Mutating a nanobody against release factor glutamine methyltransferase

An isoleucine on a surface helix sits in the middle of this site, with a leucine and a phenylalanine on the next turns along. The target is release factor glutamine methyltransferase from Pseudomonadota, and the binder is a nanobody.

Target sequence: MTRPEQSVDPVQTQQFRQLIAQRKQGHPVAHLTGQRGFWTLDLQVTPATLIPRPDTELLVELTLSKLKSGMSIADLGTGSGAIALALASERQDVQVIATDISAQALITAKLNAFQNQLQQVSFIRGQWLAAFAARSLDLIVSNPPYIEDTDPHLGQGDLRFEPRTALASGADGLDDLRVIVSQAAQVLRPGGWLLTEHGYLQSAAVQALFASSGFIEISAHQDFGGRDRVVMAQLPL

Starting nanobody: QVQLVESGGGLVQAGGSLRLSCAASGFTSGYYILYWYRQAPGKEREWVAAIIVADGWTEYADSVKGRFTISRDNAKNTVYLQMNSLKPEDTAVYYCYVFRGREYWGQGTQVTVSA

Modelled complex:
Amino acid sequence: MTRPEQSVDPVQTQQFRQLIAQRKQGHPVAHLTGQRGFWTLDLQVTPATLIPRPDTELLVELTLSKLKSGMSIADLGTGSGAIALALASERQDVQVIATDISAQALITAKLNAFQNQLQQVSFIRGQWLAAFAARSLDLIVSNPPYIEDTDPHLGQGDLRFEPRTALASGADGLDDLRVIVSQAAQVLRPGGWLLTEHGYLQSAAVQALFASSGFIEISAHQDFGGRDRVVMAQLPL
Amino acid sequence: QVQLVESGGGLVQAGGSLRLSCAASGFTSGYYILYWYRQAPGKEREWVAAIIVADGWTEYADSVKGRFTISRDNAKNTVYLQMNSLKPEDTAVYYCYVFRGREYWGQGTQVTVSA
Repeated sequence: MTRPEQSVDPVQTQQFRQLIAQRKQGHPVAHLTGQRGFWTLDLQVTPATLIPRPDTELLVELTLSKLKSGMSIADLGTGSGAIALALASERQDVQVIATDISAQALITAKLNAFQNQLQQVSFIRGQWLAAFAARSLDLIVSNPPYIEDTDPHLGQGDLRFEPRTALASGADGLDDLRVIVSQAAQVLRPGGWLLTEHGYLQSAAVQALFASSGFIEISAHQDFGGRDRVVMAQLPL
Repeated sequence: QVQLVESGGGLVQAGGSLRLSCAASGFTSGYYILYWYRQAPGKEREWVAAIIVADGWTEYADSVKGRFTISRDNAKNTVYLQMNSLKPEDTAVYYCYVFRGREYWGQGTQVTVSA
């Protein structure tokens, strides 16, 4: 028994060869396909944004466990919109605000919201929490840059093709986390939550940042691979 | 197959205006972002403006915000860049660009702004 030969479109064949050549050069698979699954969503990705990581779904799970109806929440450094859109897809009774300093990231996130029918998410261009009034948010979540500027991994693998500003954060990798934690202490309502992703060696330092800014109930959480990944904490009532 | 063709470049005096066009063909839906980039002599390509073709949502680089307007006419499969209050530092080759699994660049159109 034989299978009939399928015709091969010359345009599709050329496109396939070009993808193989780009993958041999180390281009990320998500860039070659133009999309990445995250949570329950299919997100378009571009070189202008970080490609969503599976480990970041821990941040979504932990955030969902703290949400209550009527909360106003912010996703800082939203990139492709991965965290904000995942949260909005699960909780239509929460006001989700997504921010990024990169206009190119925001238009990507807006496209993803449109594509996934999540247009209720608000998008604001801004640096971290600078545009938010004191005591205006119930929860803040962020996967910010946390890699050290001189980390040699920035020149390796898929990271070579992602924006440096989405990855690196100063000499010790903590510049953006310092700003976020300090600003969150002013912007959160009493009893409000802050959750941040961080590098696997940074948990103790990040917990110290939270404590020095007046947060309580500080806890560290590990990803699927058993590495420290998320710190979350609450402002006092 | 995706093709992007720019037109409308030229020489203009500072303070003047030009409108660039990008004819975009080979797309089956408006669920994509069309970008304008520019490259001045001796400099890296830089982003200028972007539009979601389906719904018309726009973003601009800070250096052009308030002077440039990106728009679309989906009946003509064309995206426009209206450039007002032009400055000599706007002198560059302007490209339209789409990322959709791979990069699609137009050939570019020269804009020259004289003092």

All structures and binding effects here are computed rather than measured. Numbering runs sequentially along each chain and follows no antibody scheme. Each variant is built on the baseline, meaning the best design so far, and compared with it.

1. I33D puts an acid in CDR1, where I33 rests against target I107 and L111. In the model, it appears to impair binding severely. No reliable bound pose emerges, probably because burying a charge against two aliphatic side chains is costly.

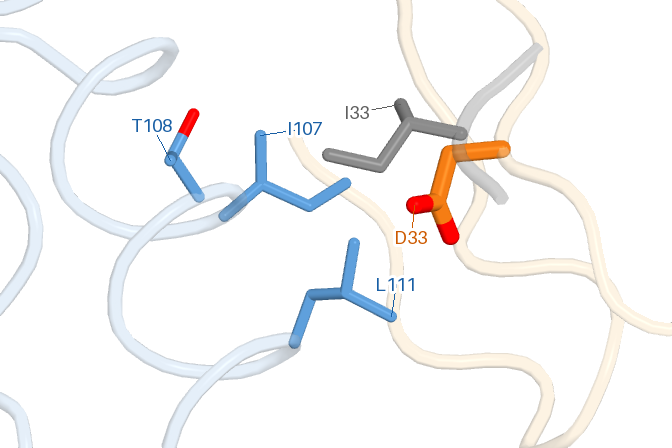
I33D is overlaid on the earlier pose, with the old side chain gray, the new one orange, and target I107, T108 and L111 blue. The close-ups each come from a single predicted structure, whose polar contacts are dashed; a bond that most other predictions lack is treated as absent in the text.

2. I33R offers the same target pair, I107 and L111, a long, positive side chain. The variant is predicted to be strongly affinity-lowering. Its placement is also uncertain, which suggests that this patch accepts neither sign of charge.

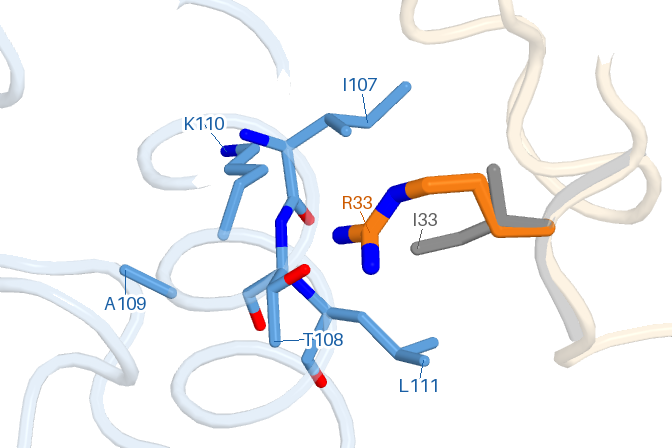
I33R is overlaid on the earlier pose, near target I107, T108 and L111.

3. I52V shortens a CDR2 residue touching target I107, K110 and L111, while Y104H replaces a CDR3 tyrosine that grazes target Q15. As a result, predicted affinity decreases. V52 keeps I107 and L111 but loses K110, and H104 finds no stable partner. Thinner packing is plausible, though either mutation could be responsible.

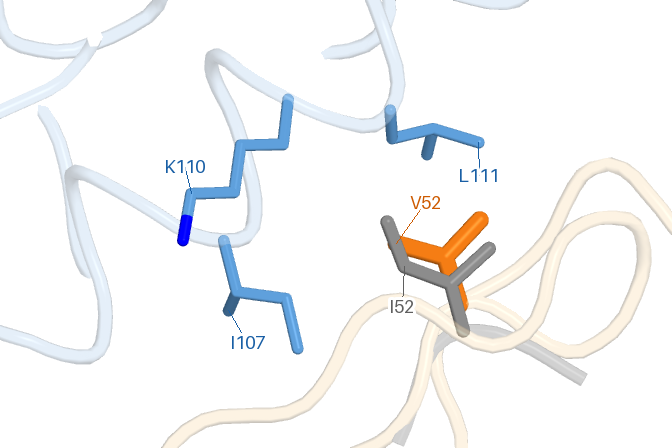
I52V is shown with target I107, K110 and L111.

4. D55F makes an aromatic of the CDR2 aspartate lying against target F114. The modeled interaction roughly keeps the strength of the baseline, which stays unchanged. F55 still touches F114, but binder Y31 and A54 lose it, while Y31 gains target L111 and binder I33 gains target T108. These shifts may cancel out.

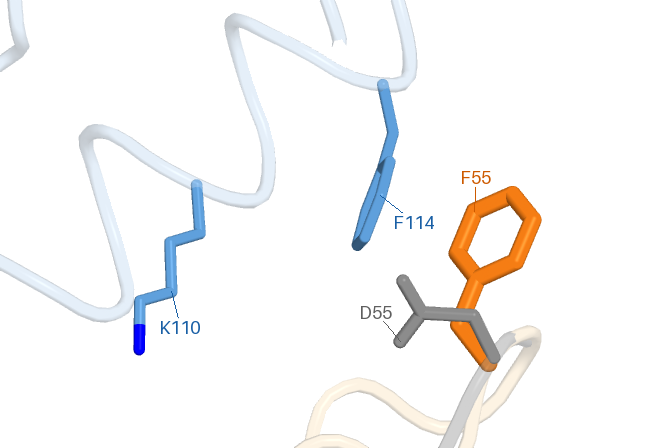
D55F is shown with target K110 and F114.

5. F99I removes the CDR3 ring that sits against target H31, T46 and P47. In terms of predicted binding, this is a step backward. I99 reaches only T46, and the hydrogen bond from binder Y37 to target Q104 disappears. A broad ring seems to span this patch better than a branched chain.

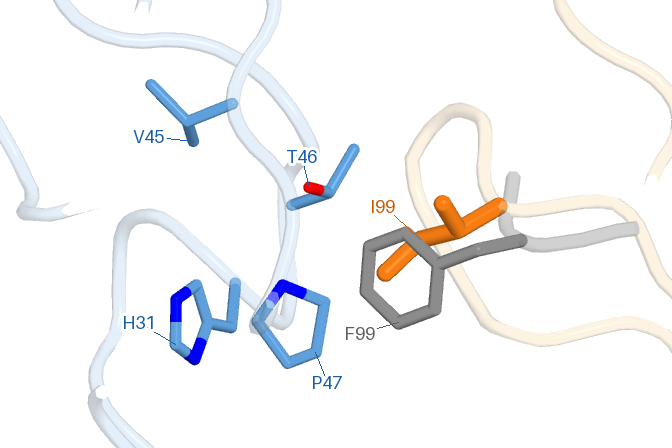
F99I is shown with target H31, V45, T46 and P47.

6. I33L moves the branch point of the side chain facing target I107 and L111. The computed interaction suffers. L33 keeps both partners and adds target T108, so the contacts do not explain the loss. Isoleucine's shape may simply fit with less strain.

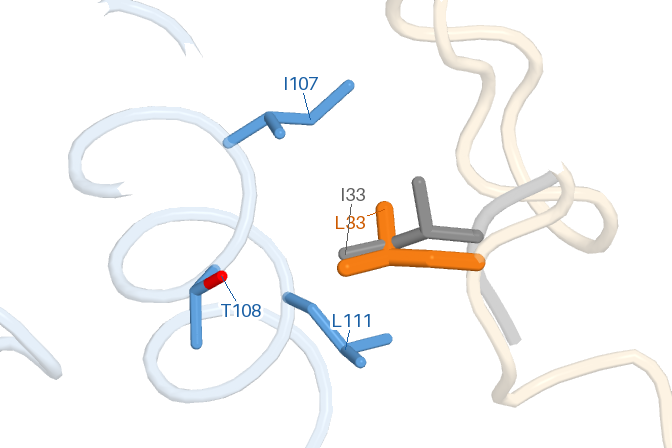
I33L is shown with target I107, T108 and L111.

7. I33S swaps the isoleucine on target I107 and L111 for a small, polar residue. As modeled, it appears to weaken binding greatly. No dependable pose is found. Serine is uncharged, so losing the hydrophobic bulk seems damaging enough by itself.

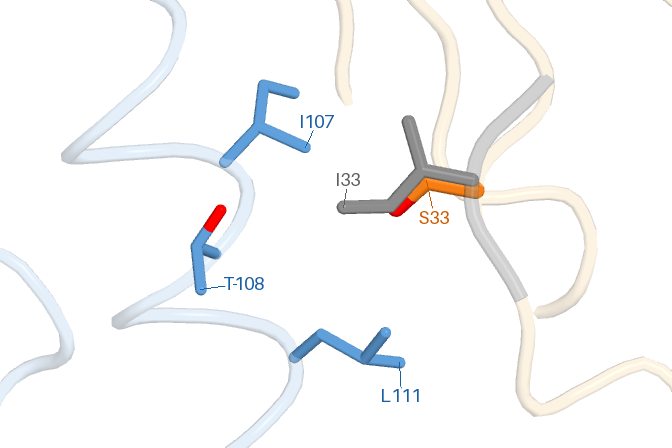
I33S is shown with target I107, T108 and L111.

8. I52T and F99V shrink two binder residues, the first touching target I107, K110 and L111, the second target H31, T46 and P47. The pair is predicted to be sharply affinity-lowering. T52 loses K110, and V99 only brushes T46. Eroding two patches probably compounds the damage, but neither mutation is tested alone.

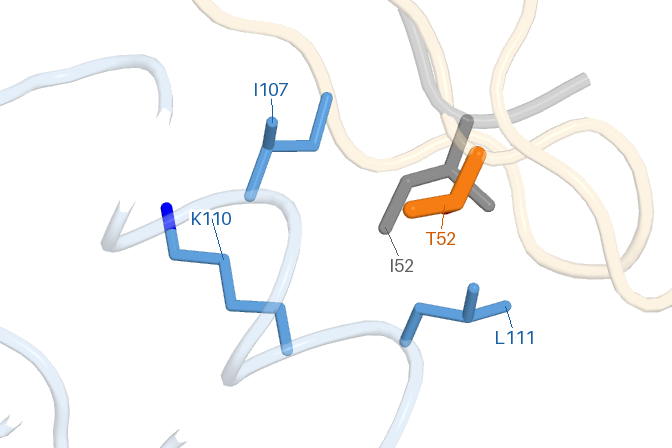
I52T is shown with target I107, K110 and L111.

9. W57R replaces the CDR2 tryptophan leaning on target I107 and K110. With this mutation, expected affinity falls. R57 lies along K110 and hydrogen-bonds to its backbone, and binder E59 gains a salt bridge to that lysine. Placing another positive charge beside K110 may outweigh these additions.

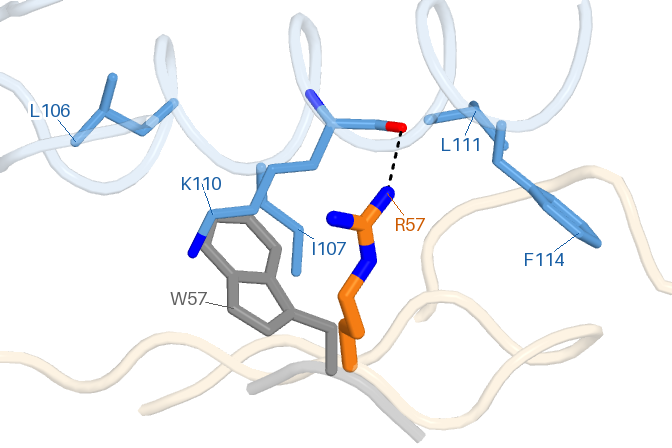
W57R is shown with target residues including I107, K110 and F114.

10. W57F puts a smaller aromatic in place of that tryptophan on target I107 and K110. The predicted interaction is about as strong as before, and the starting design remains the baseline. F57 touches only K110, suggesting that contact with I107 is dispensable from this position.

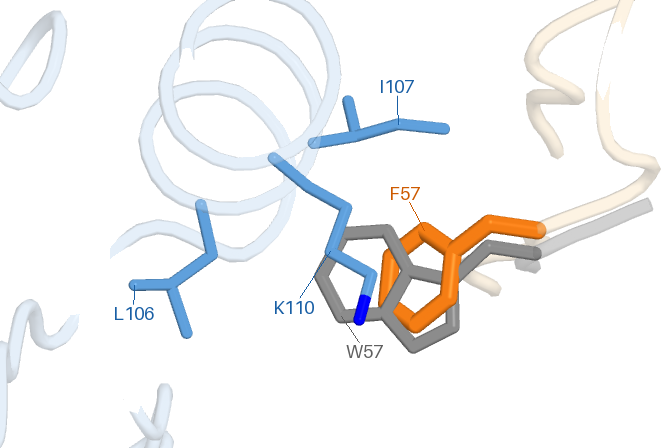
W57F is shown with target L106, I107 and K110.

11. D55N turns the aspartate against target F114 into a neutral amide. For predicted binding this is an improvement, and it becomes the baseline. N55 stays on F114, binder E59 forms a salt bridge with target K110, and binder W57 trades target I107 for Q119. An amide is probably cheaper to shield from water than a carboxylate. Since neutral F55 brings no gain, size or polarity may matter too.

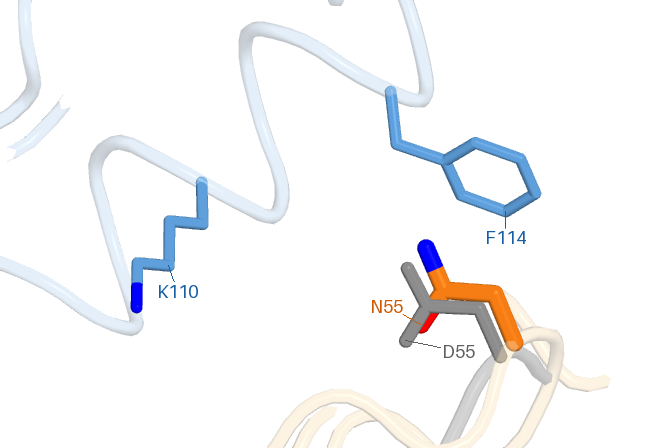
D55N is shown with target K110 and F114.

12. R102Y changes a CDR3 arginine that only skims target Q18 in this baseline. The modeled interaction benefits, and the mutation is carried forward. Y102 lies against target Q15 and Q18 and hydrogen-bonds to Q18. Tyrosine likely suits this glutamine-rich helix by offering both a flat face and a polar group.

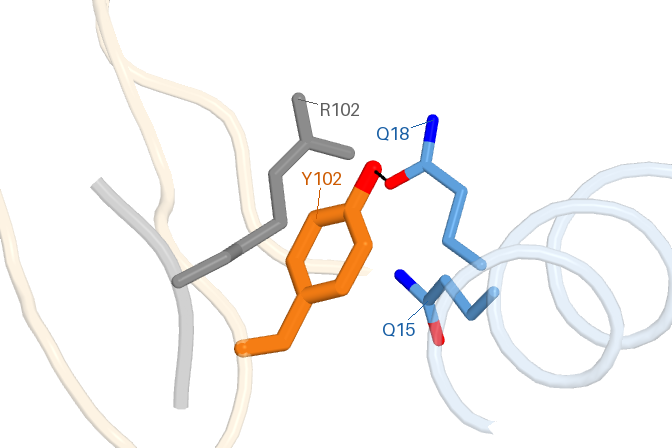
R102Y is shown with target Q15 and Q18.

13. F99Y adds a hydroxyl to the ring on target H31, T46 and P47. In the model it appears to leave binding essentially unaffected, so F99 stays. Y99 preserves the packing and adds a hydrogen bond to the H31 backbone, which may only repay the cost of taking the hydroxyl out of water.

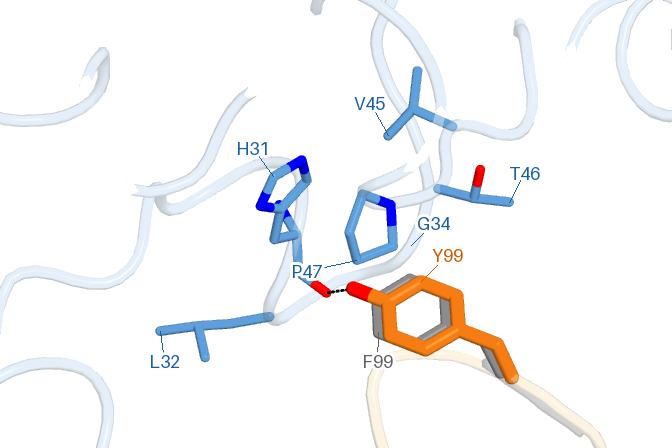
F99Y is shown with target residues including H31, T46 and P47.

14. Y31E replaces a CDR1 tyrosine that touches target F114 and hydrogen-bonds through its backbone to target Q44. The variant is predicted to be affinity-preserving and is not adopted. E31 still meets F114 but lacks the Q44 bond. Apparently this position does not require a ring.

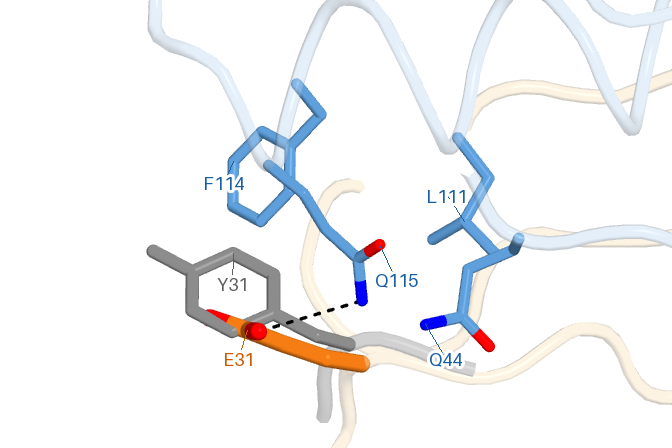
Y31E is shown with target Q44, L111, F114 and Q115.

15. Y35W enlarges a CDR1 residue in only marginal contact with target T46, Q104 and T108. As a result, computed affinity increases, and W35 joins the baseline. The indole settles against target Q104 and I107, plausibly filling space that tyrosine leaves open. Elsewhere, binder Q1 gains a hydrogen bond to target D9, and binder F99 reaches target V45.

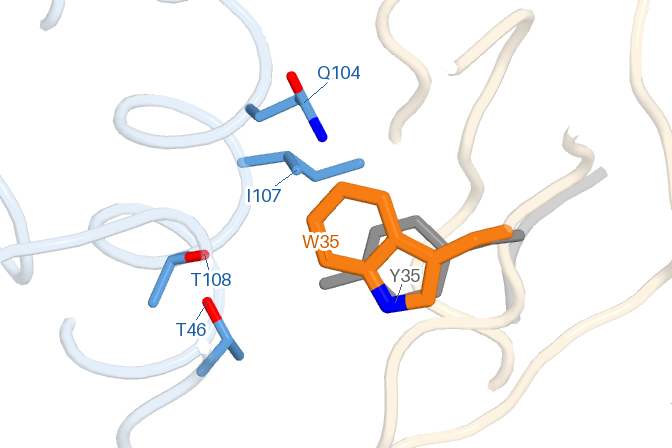
Y35W is shown with target T46, Q104, I107 and T108.

16. Y32H alters a CDR1 tyrosine that just reaches target L111. The predicted interaction loses strength against the baseline. H32 contacts L111 and hydrogen-bonds to target Q44 and Q115, and binder Y102 picks up target Q22. However, binder Y31 loses target Q44 and F114, and binder Q1 loses target D9. The new bonds may displace a better arrangement.

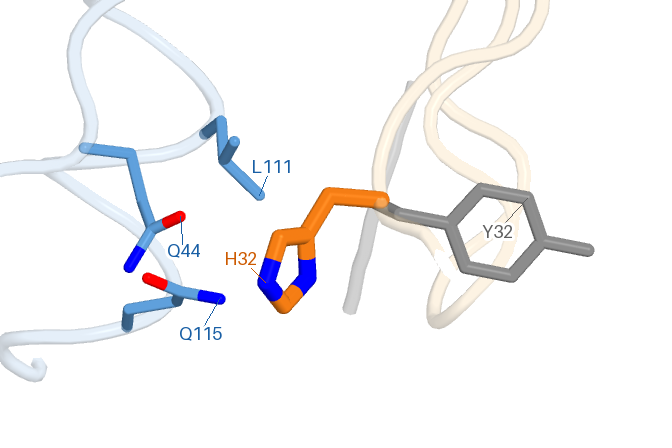
Y32H is shown with target Q44, L111 and Q115.

17. Y31N and W57D remove two binder aromatics. Y31 now touches target F114 and Q115 besides its backbone bond to Q44, while W57 rests on target K110. In terms of predicted binding, the pair improves on the baseline and is kept. N31 retains only the backbone bond, and D57 hardly reaches target I107 and K110, so the contacts do not account for the gain. An acid near K110 could be favorable, consistent with W57R, but neither mutation can be credited separately.

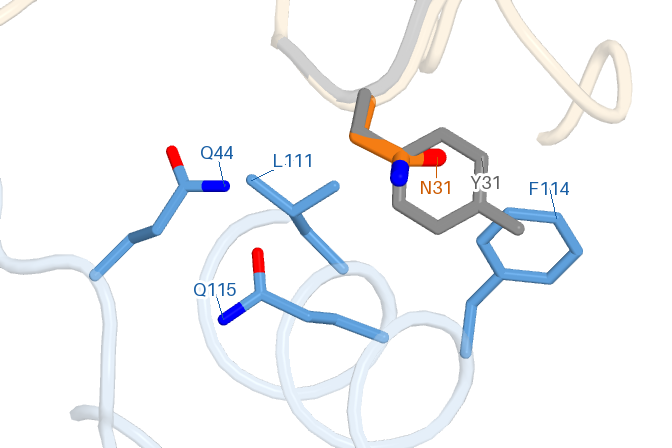
Y31N is shown with target Q44, L111, F114 and Q115.

The best design overall carries Y31N, Y35W, D55N, W57D and R102Y. It is predicted to bind far better than the starting nanobody, and its interface is modeled with confidence.

Final nanobody: QVQLVESGGGLVQAGGSLRLSCAASGFTSGNYILWWYRQAPGKEREWVAAIIVANGDTEYADSVKGRFTISRDNAKNTVYLQMNSLKPEDTAVYYCYVFRGYEYWGQGTQVTVSA

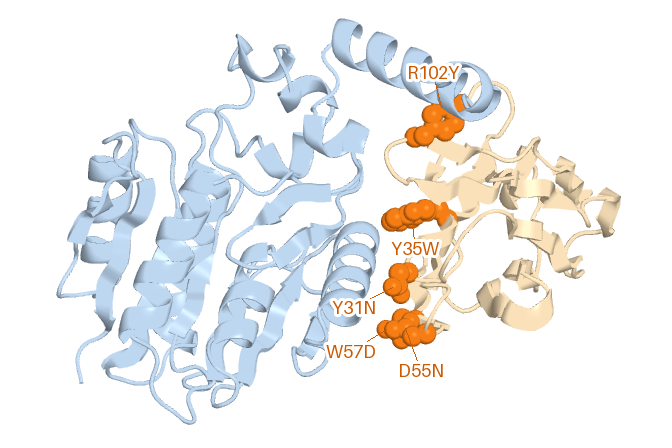
The final complex has the target in pale blue and the binder in pale orange, with mutated side chains as orange spheres.

The predictions favor a closely fitted hydrophobic surface over target I107 and L111. Binder position 33 does best with isoleucine, ahead even of leucine, and position 35 prefers tryptophan to tyrosine. I52 looks worth keeping, although it is only changed in double mutants. Across target H31, T46 and P47, the models favor an aromatic at binder position 99, either phenylalanine or tyrosine.

Around that core, they favor asparagine at binder position 55 beside target F114, and tyrosine at 102 against target Q18. The final model also has polar links from binder Y37, E59 and D62 to target Q104, K110 and R125, respectively, though no mutation tests them. Binder positions 31 and 57 can give up their rings, with asparagine and aspartate favored as a pair.

The predictions argue against a charged or small polar residue at 33, a smaller aliphatic one at 99, arginine at 57 and histidine at 32. An added hydrogen bond does not reliably raise predicted affinity here, so check what it costs in packing, charge and neighboring contacts.